# Shaping a minibinder for a Uma2 family endonuclease

The target is a Uma2 family endonuclease from Cyanobacteriota.

Target sequence: MSWADYQQLAASRGDRSTPRFKYADGYLSLKMPTFEHGQLDAIVADLLVAILNQQLRDYVRTTPVTLQIPEQAGIEPDHCFWLNDWAAVSGKSRIDLATDPPPDIAVEVDVTNFTNIGDYERFKVPEIWLIRGDGLTIFGLTFGGYAQTESSQFFPDIAIPKLYQQVMAAVAEGASPPRAIRSIL

Starting binder: MGFFEKLLEYLLRLAEETGKIPPEIIAMIREALKYDEDTKEIMLGQIYDYAEATGNLEPLRPFEFYWD

This is the structural model for those sequences.
């Protein structure tokens, strides 16, 4: 599949948020997020927003967003956060990686399929947060690619994976997601 | 032309160009083209489930389609 074929299919999607596209090396992957997938994305995004608001920090977040390197690759993370560079993207209707910074954090939810986090290397996203059930794994970009880390460079004093697990445990016991988040923070 | 219509038609062109897509899968693609976009989406999933169960995912490259 050519870059032009990918662009024609992406244009035909119109205003739809699904399928989610990943294109590289002539291959197109089309993901349809399930209800469970969407719930996990919402929970982790709400947890992160609650932390950022308690810290009185500025950010821009979005889902969906298309990140492209023209003639080469396209990817659509489940959620994106701009923390350090939020002002550079605030108020924009579209992101152009030729002139705009990549997100600081891209969130990927894996219910039945596994994200290849190496696909993010060319986009230079500092951290990938991978969600699998009640587990959250943080990958930081190094010279050698992504490596798992115990904590986020953007939240050095917070054990994010542990907080996420505690939220999910409370939800599994019958708490609503917002009640679970409030009880843990 | 709708998005799923374009995708299904691309798979038919792939079938003609490669000759590697089984007749049963080609028939399923042609049947899906008779329905609206929402039904096409569901039937495309059924096509990929059938291809996986019968060991025929490779002929459908370069596309991957899945629910997660």
């Amino acid at each position: 599949m050519s870059w032009a074929d990918y662009q024609q299919l992406a244009a035909s999607r119109g205003d739809r948020s699904t399928p989610r596209f990943k294109y590289a090396d002539g291959y197109l992957s089309l993901k349809m997020p399930t209800f469970e997938h969407g719930q996990l994305d919402a929970i982790v995004a709400d947890l992160l927003v609650a932390i950022l608001n308690q810290q009185l920090r500025d950010y821009v977040r979005t889902t969906p967003v298309t990140l492209q390197i023209p003639e080469q690759a396209g990817i659509e993370p489940d959620h994106c956060f701009w923390l350090n560079d939020w002002a550079a993207v605030s108020g924009k209707s579209r992101i152009d990686l030729a002139t705009d910074p990549p997100p600081d954090i891209a969130v990927e939810v894996d219910v039945t399929n596994f994200t290849n986090i190496g696909d993010y290397e060319r986009f230079k996203v500092p951290e990938i947060w991978l969600i699998r059930g009640d587990g959250l794994t943080i990958f930081g970009l190094t010279f050698g690619g992504y490596a798992q880390t115990e904590s986020s460079q953007f939240f050095p004093d917070i054990a994010i994976p542990k907080l996420y697990q505690q939220v999910m445990a409370a939800v599994a016991e019958g708490a609503s997601p917002p009640r679970a988040i409030r009880s843990i923070l | 032309m709708g998005f799923f219509e374009k995708l299904l038609e691309y798979l038919l062109r792939l079938a003609e160009e490669t000759g590697k897509i089984p007749p049963e899968i080609i028939a399923m693609i042609r049947e899906a083209l008779k329905y609206d976009e929402d039904t096409k989406e569901i039937m495309l999933g059924q096509i990929y489930d059938y291809a996986e169960a019968t060991g025929n995912l490779e002929p459908l490259r370069p596309f991957e389609f899945y629910w997660d």

Every structure and every shift in binding here is computed, and none is measured.

## R61I, F63Y, E64K and Y66W

Problem. Binder R61 touches target Y27, while binder F63, E64 and Y66 line target residues 28–32. Would you estimate that these replacements strengthen, weaken or preserve binding?

Solution. They weaken it, by this estimate, so the start remains the current lead. No reliable pose emerges to explain why.

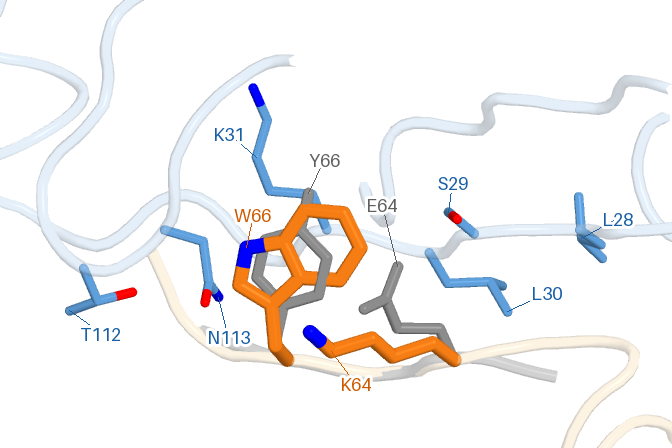
Y66W and E64K near target S29 and K31, with old side chains gray, new ones orange and target residues blue. These views use one predicted model apiece and draw its polar contacts as dashes; the discussion ignores those that don't recur across predictions.

## F65Y and D68Y

Problem. F65 rests on target L30 and M32, and D68 hydrogen-bonds to target loop residues 111–113. Does this variant bind better?

Solution. No, predicted binding is worse. Y65 keeps the same partners, but Y68 turns toward target R20, H37 and D78. Leaving the loop probably costs more than those contacts repay.

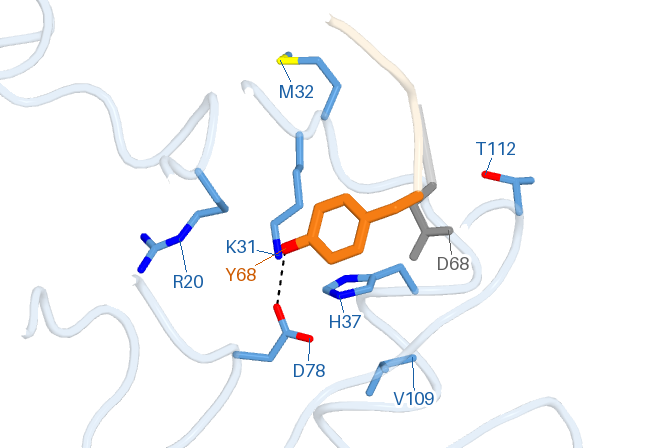
D68Y among target R20, H37, D78 and T112.

## F63N

Problem. F63 lies against target M1, L9 and L28. Does asparagine reduce the binder's hold?

Solution. No, the predicted hold becomes far firmer, and this variant becomes the current lead. N63 touches target Y27 and hydrogen-bonds to the backbone of target L28. Removing the bulky ring may let the strands pair more comfortably.

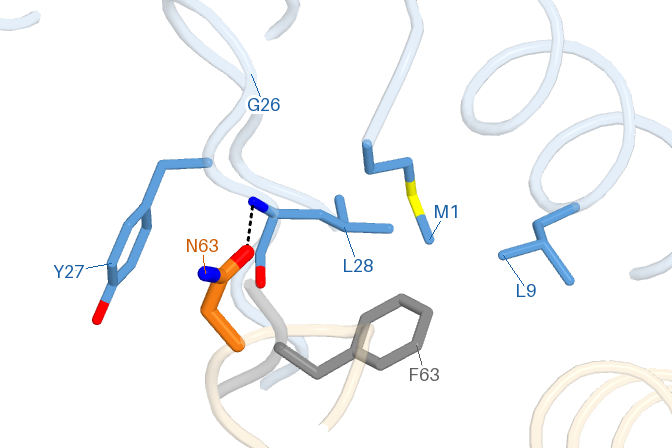
F63N beside target M1, L9, Y27 and L28.

## F3I, K6A, E9L and N63L

Problem. F3 meets target S12, R13, P19 and F21, K6 touches target S12, E9 has no steady partner, and N63 bonds to target L28. Is binding strengthened, weakened or preserved?

Solution. Strengthened, by this estimate, and all four replacements carry forward. I3 adds target L9 and a backbone bond to target S12, while L63 packs against target L28 and L30. A6 and L9 of the binder make little or no contact. Better nonpolar packing is plausible, though no single replacement can take credit.

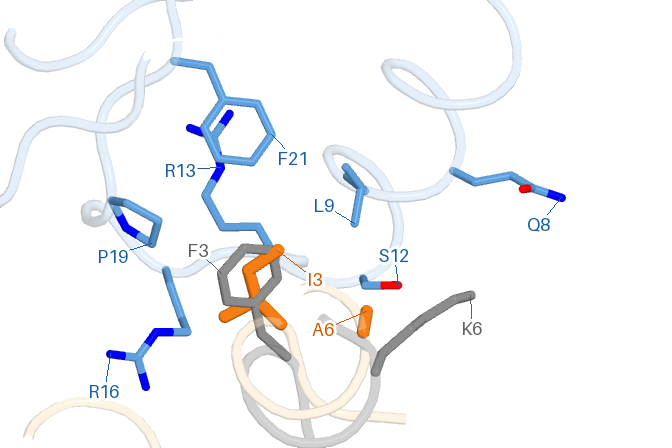
F3I and K6A near target L9, S12 and F21.

## M1I and I3V

Problem. Binder M1 grazes target S12, and I3 reaches target L9 and F21. Is binding better with these replacements?

Solution. No, it is predicted to be worse. I1 remains peripheral, and V3 loses target L9 and F21, suggesting that valine is too short.

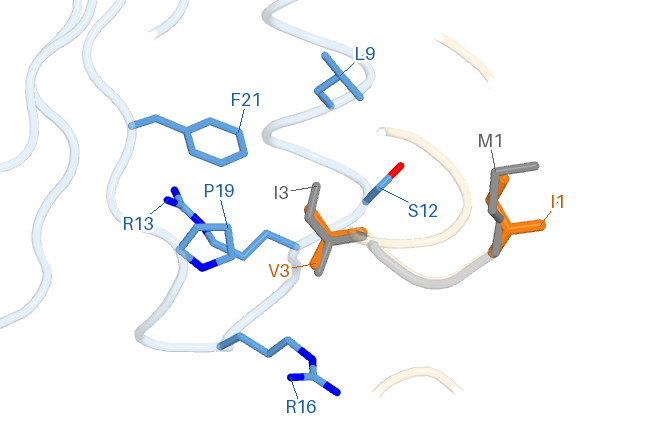
I3V and M1I near target L9, S12 and F21.

## E64Y and W67Y

Problem. E64 hydrogen-bonds to target S29, and W67 leans on target M32. Do two tyrosines loosen the hold?

Solution. No, the modelled hold is firmer, and both join the current lead. Y64 keeps the strand pairing and rests on target S29 without that hydrogen bond; Y67 retains tryptophan's contacts. Binder R61 gains a bond to target Y27, but the contacts offer no clear cause.

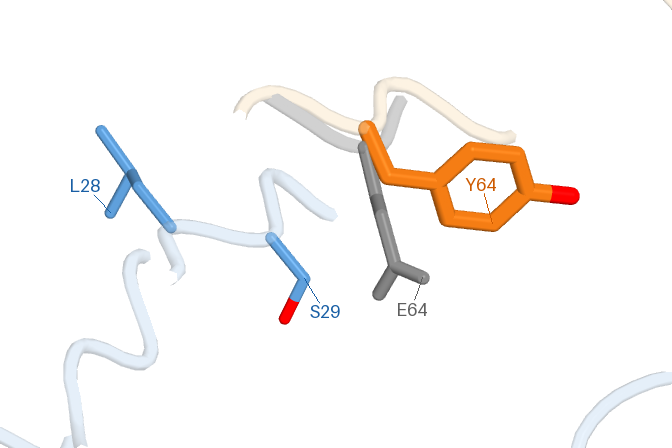
E64Y beside target L28 and S29.

## I3W

Problem. I3 nestles among target L9, S12, R13, P19 and F21. What is your estimate for tryptophan: stronger, weaker or unchanged?

Solution. Far weaker, by this estimate. W3 keeps those neighbors and adds target R16, but loses the backbone bond to target S12. The large ring probably keeps the helix from seating well.

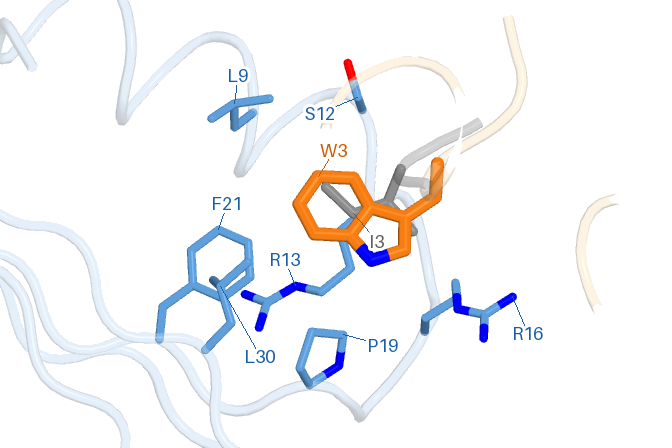
I3W among target S12, R16, P19 and F21.

## I3Q and D68F

Problem. I3 contacts target L9 and F21, while D68 bonds to target H37 and loop residues 111–113. Does this pair improve binding?

Solution. No, predicted binding is far worse. Q3 loses both nonpolar partners, and F68 leaves the loop for target R20 and P33. Both ends of the interface likely suffer.

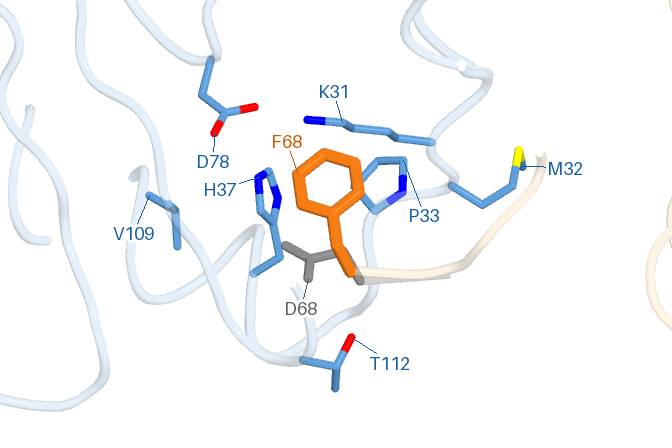
D68F near target P33, H37 and T112.

## F4V and F65Y

Problem. F4 touches target P19 and, like F65, target M32. Does replacing both reduce the hold?

Solution. Yes, the predicted hold is reduced. Y65 still meets target M32, but V4 has no steady contact, and binder I3 loses its backbone bond. Lost packing may explain this, although Y65's hydroxyl could also contribute.

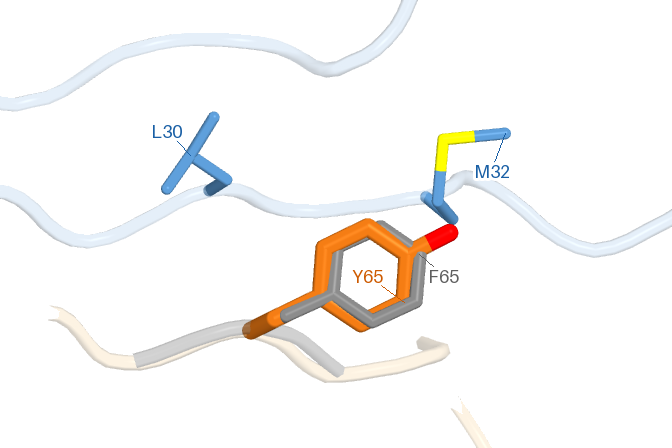
F65Y beside target L30 and M32.

## F4I, R61M, F65V and D68I

Problem. F4 and F65 contact target M32, R61 bonds to target Y27, and D68 engages the target loop. Does binding rise, fall or hold steady?

Solution. It falls sharply, by this estimate. I4 and V65 only brush the target, while M61 and I68 pack without their predecessors' hydrogen bonds. Several losses probably add up.

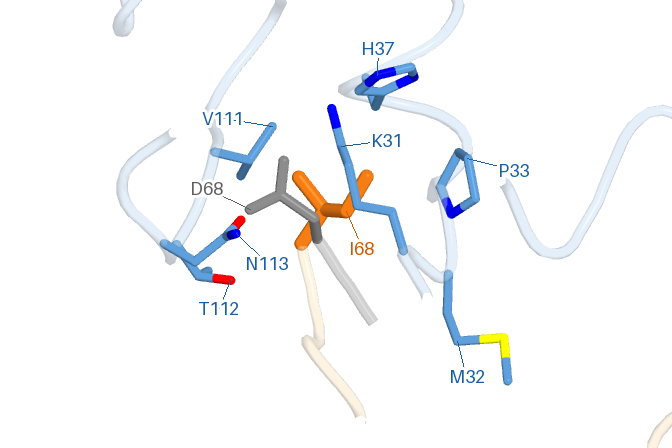
D68I near target K31, H37 and V111.

## L63I and D68Y

Problem. L63 sits against target L28 and L30, and D68 bonds to target residues 111–113. Does this variant bind better?

Solution. No, worse, according to the prediction. I63 shifts to target M1, and Y68 again trades the loop for target D78. That recurrence suggests the loop prefers aspartate's compact hydrogen-bond acceptor.

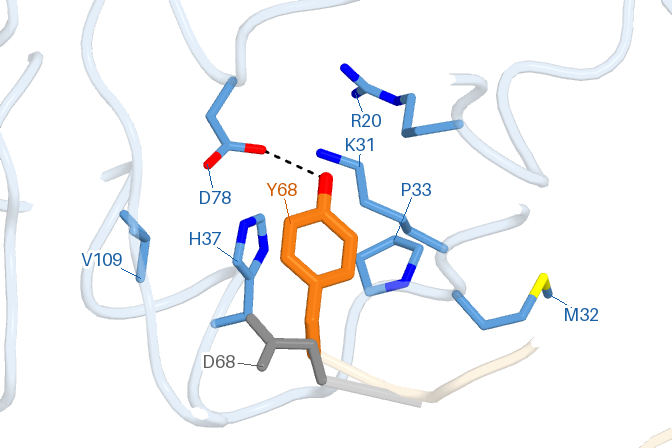
D68Y among target R20, H37 and D78.

## I3F, L7V, E41R and A53E

Problem. I3 and L7 share target L9, E41 touches target M32, and A53 has no steady partner. Do these replacements weaken the hold?

Solution. No, the predicted hold is essentially unaffected, and the current lead stays. F3 adds target L30, V7 loses target L9, R41 keeps target M32, and E53 finds no partner. Gains and losses may cancel.

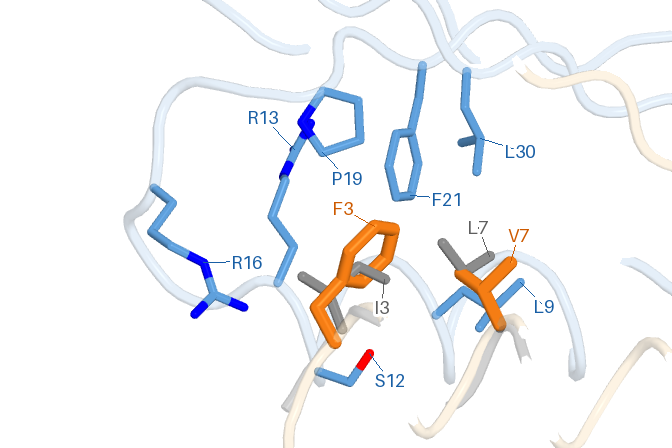
I3F and L7V near target L9, F21 and L30.

## P62V and L63I

Problem. P62 touches target M1 and Y27, and L63 meets target L28 and L30. Would you expect stronger, weaker or preserved binding?

Solution. Preserved, by this estimate, so neither is kept. V62 loses target Y27 but retains its backbone bond to target L28, and I63 adds target M1. Intact strand pairing seems sufficient here.

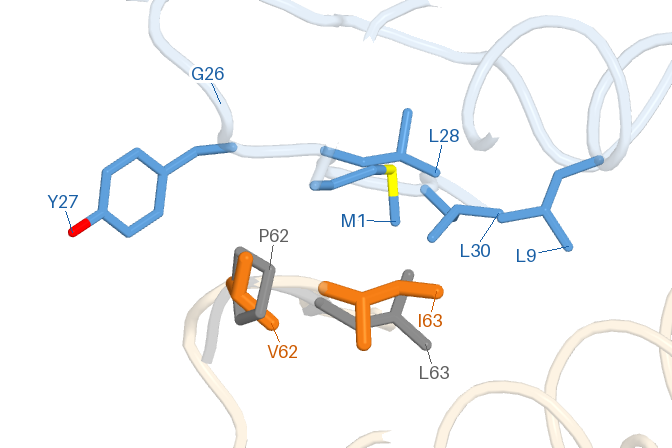
P62V and L63I beside target M1, Y27 and L28.

## Y10F

Problem. Y10 lies against target M1 and D5. Is binding better without its hydroxyl?

Solution. No, it is predicted to be about the same, and tyrosine stays. F10 keeps both contacts, so the hydroxyl appears dispensable.

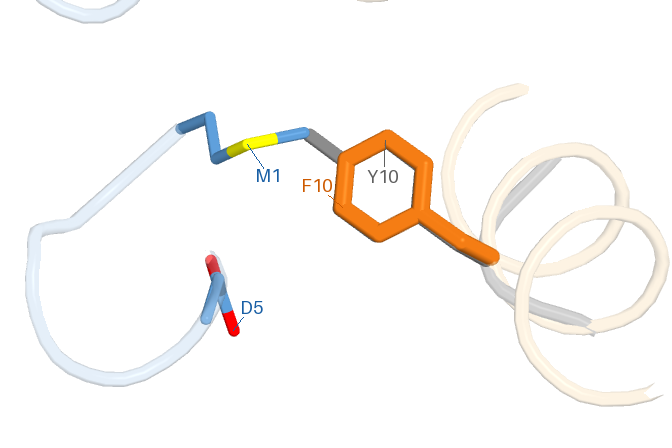
Y10F beside target M1 and D5.

## I3F, L7V, E41M and E58A

Problem. I3 and L7 meet target L9, E41 meets target M32, and E58 makes no lasting contact. Does this variant lose some of its hold?

Solution. No, the computed hold is much the same, leaving the current lead in place. F3 again adds target L30 as V7 loses target L9, and A58 makes no steady contact. M41 still touches target M32, suggesting that charge matters little there.

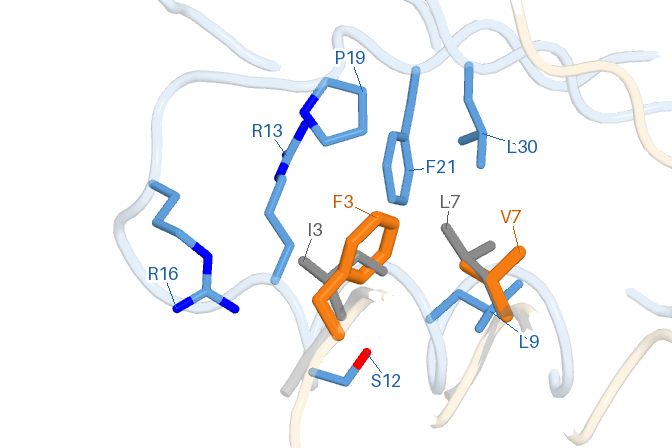
I3F and L7V among target L9, P19 and L30.

## L7I, Y10N, P62M and Y64M

Problem. These binder residues touch target L9, D5, Y27 and S29, respectively. Do the replacements strengthen, weaken or preserve binding?

Solution. They preserve it, by this estimate, and are not carried forward. Of those four contacts only M62's remains, but the backbone bonds to target L28 and L30 survive, which may explain the tolerance.

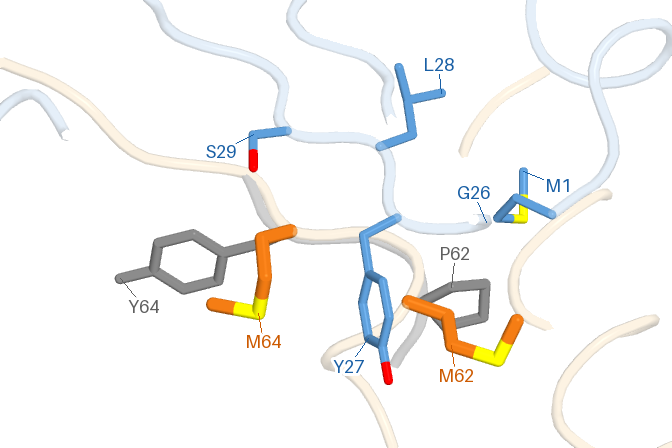
P62M and Y64M along target Y27, L28 and S29.

## I3M, F4D, L7Y and D68W

Problem. I3, F4 and L7 cover nonpolar target residues including L9, P19 and L30, while D68 bonds to the target loop. Does this variant bind better?

Solution. No, predicted binding is far worse. Without a dependable pose, blaming added bulk or misplaced charge remains conjecture.

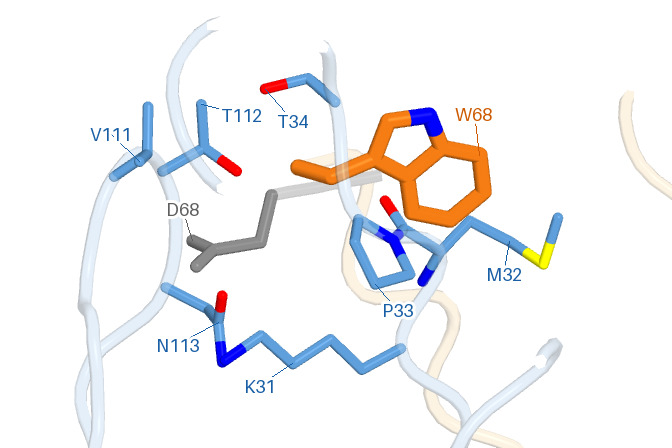
D68W near target K31, T34 and T112.

## What this target wants

The best design is the one completed by E64Y and W67Y. It carries F3I, K6A, E9L, F63L, E64Y and W67Y, and is predicted to bind far better than the start.

Final binder: MGIFEALLLYLLRLAEETGKIPPEIIAMIREALKYDEDTKEIMLGQIYDYAEATGNLEPLRPLYFYYD

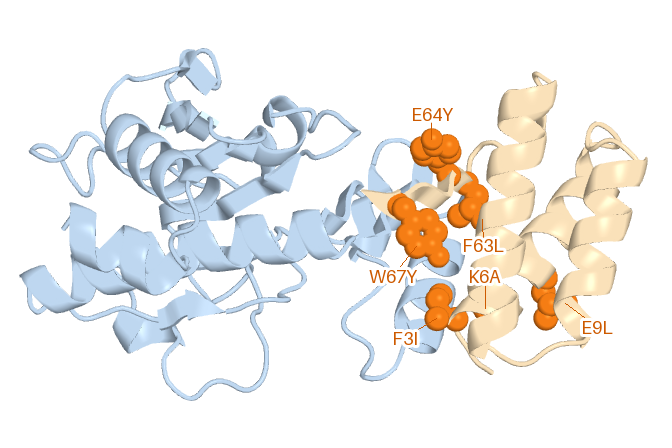
The final complex, with the target pale blue, the binder pale orange and side chains that differ from the start as orange spheres.

The predictions favor a binder whose residues 62–68 pair backbone to backbone with target residues 28–32. Position 63 does well with asparagine or leucine rather than an aromatic ring. Phenylalanine at 65 packs against target M32, and aspartate at 68 bonds to target residues 111–113 despite the like charge of target D110 nearby.

On the binder's first helix, they favor isoleucine or phenylalanine at 3, reaching target L9 and F21, and phenylalanine at 4, spanning target P19 and M32. Binder positions 10, 41 and 62 appear tolerant.

They argue against tryptophan at 3. They also disfavor valine or glutamine there, smaller residues at 4, and replacing F65 or D68, although those changes appear only in combination with others.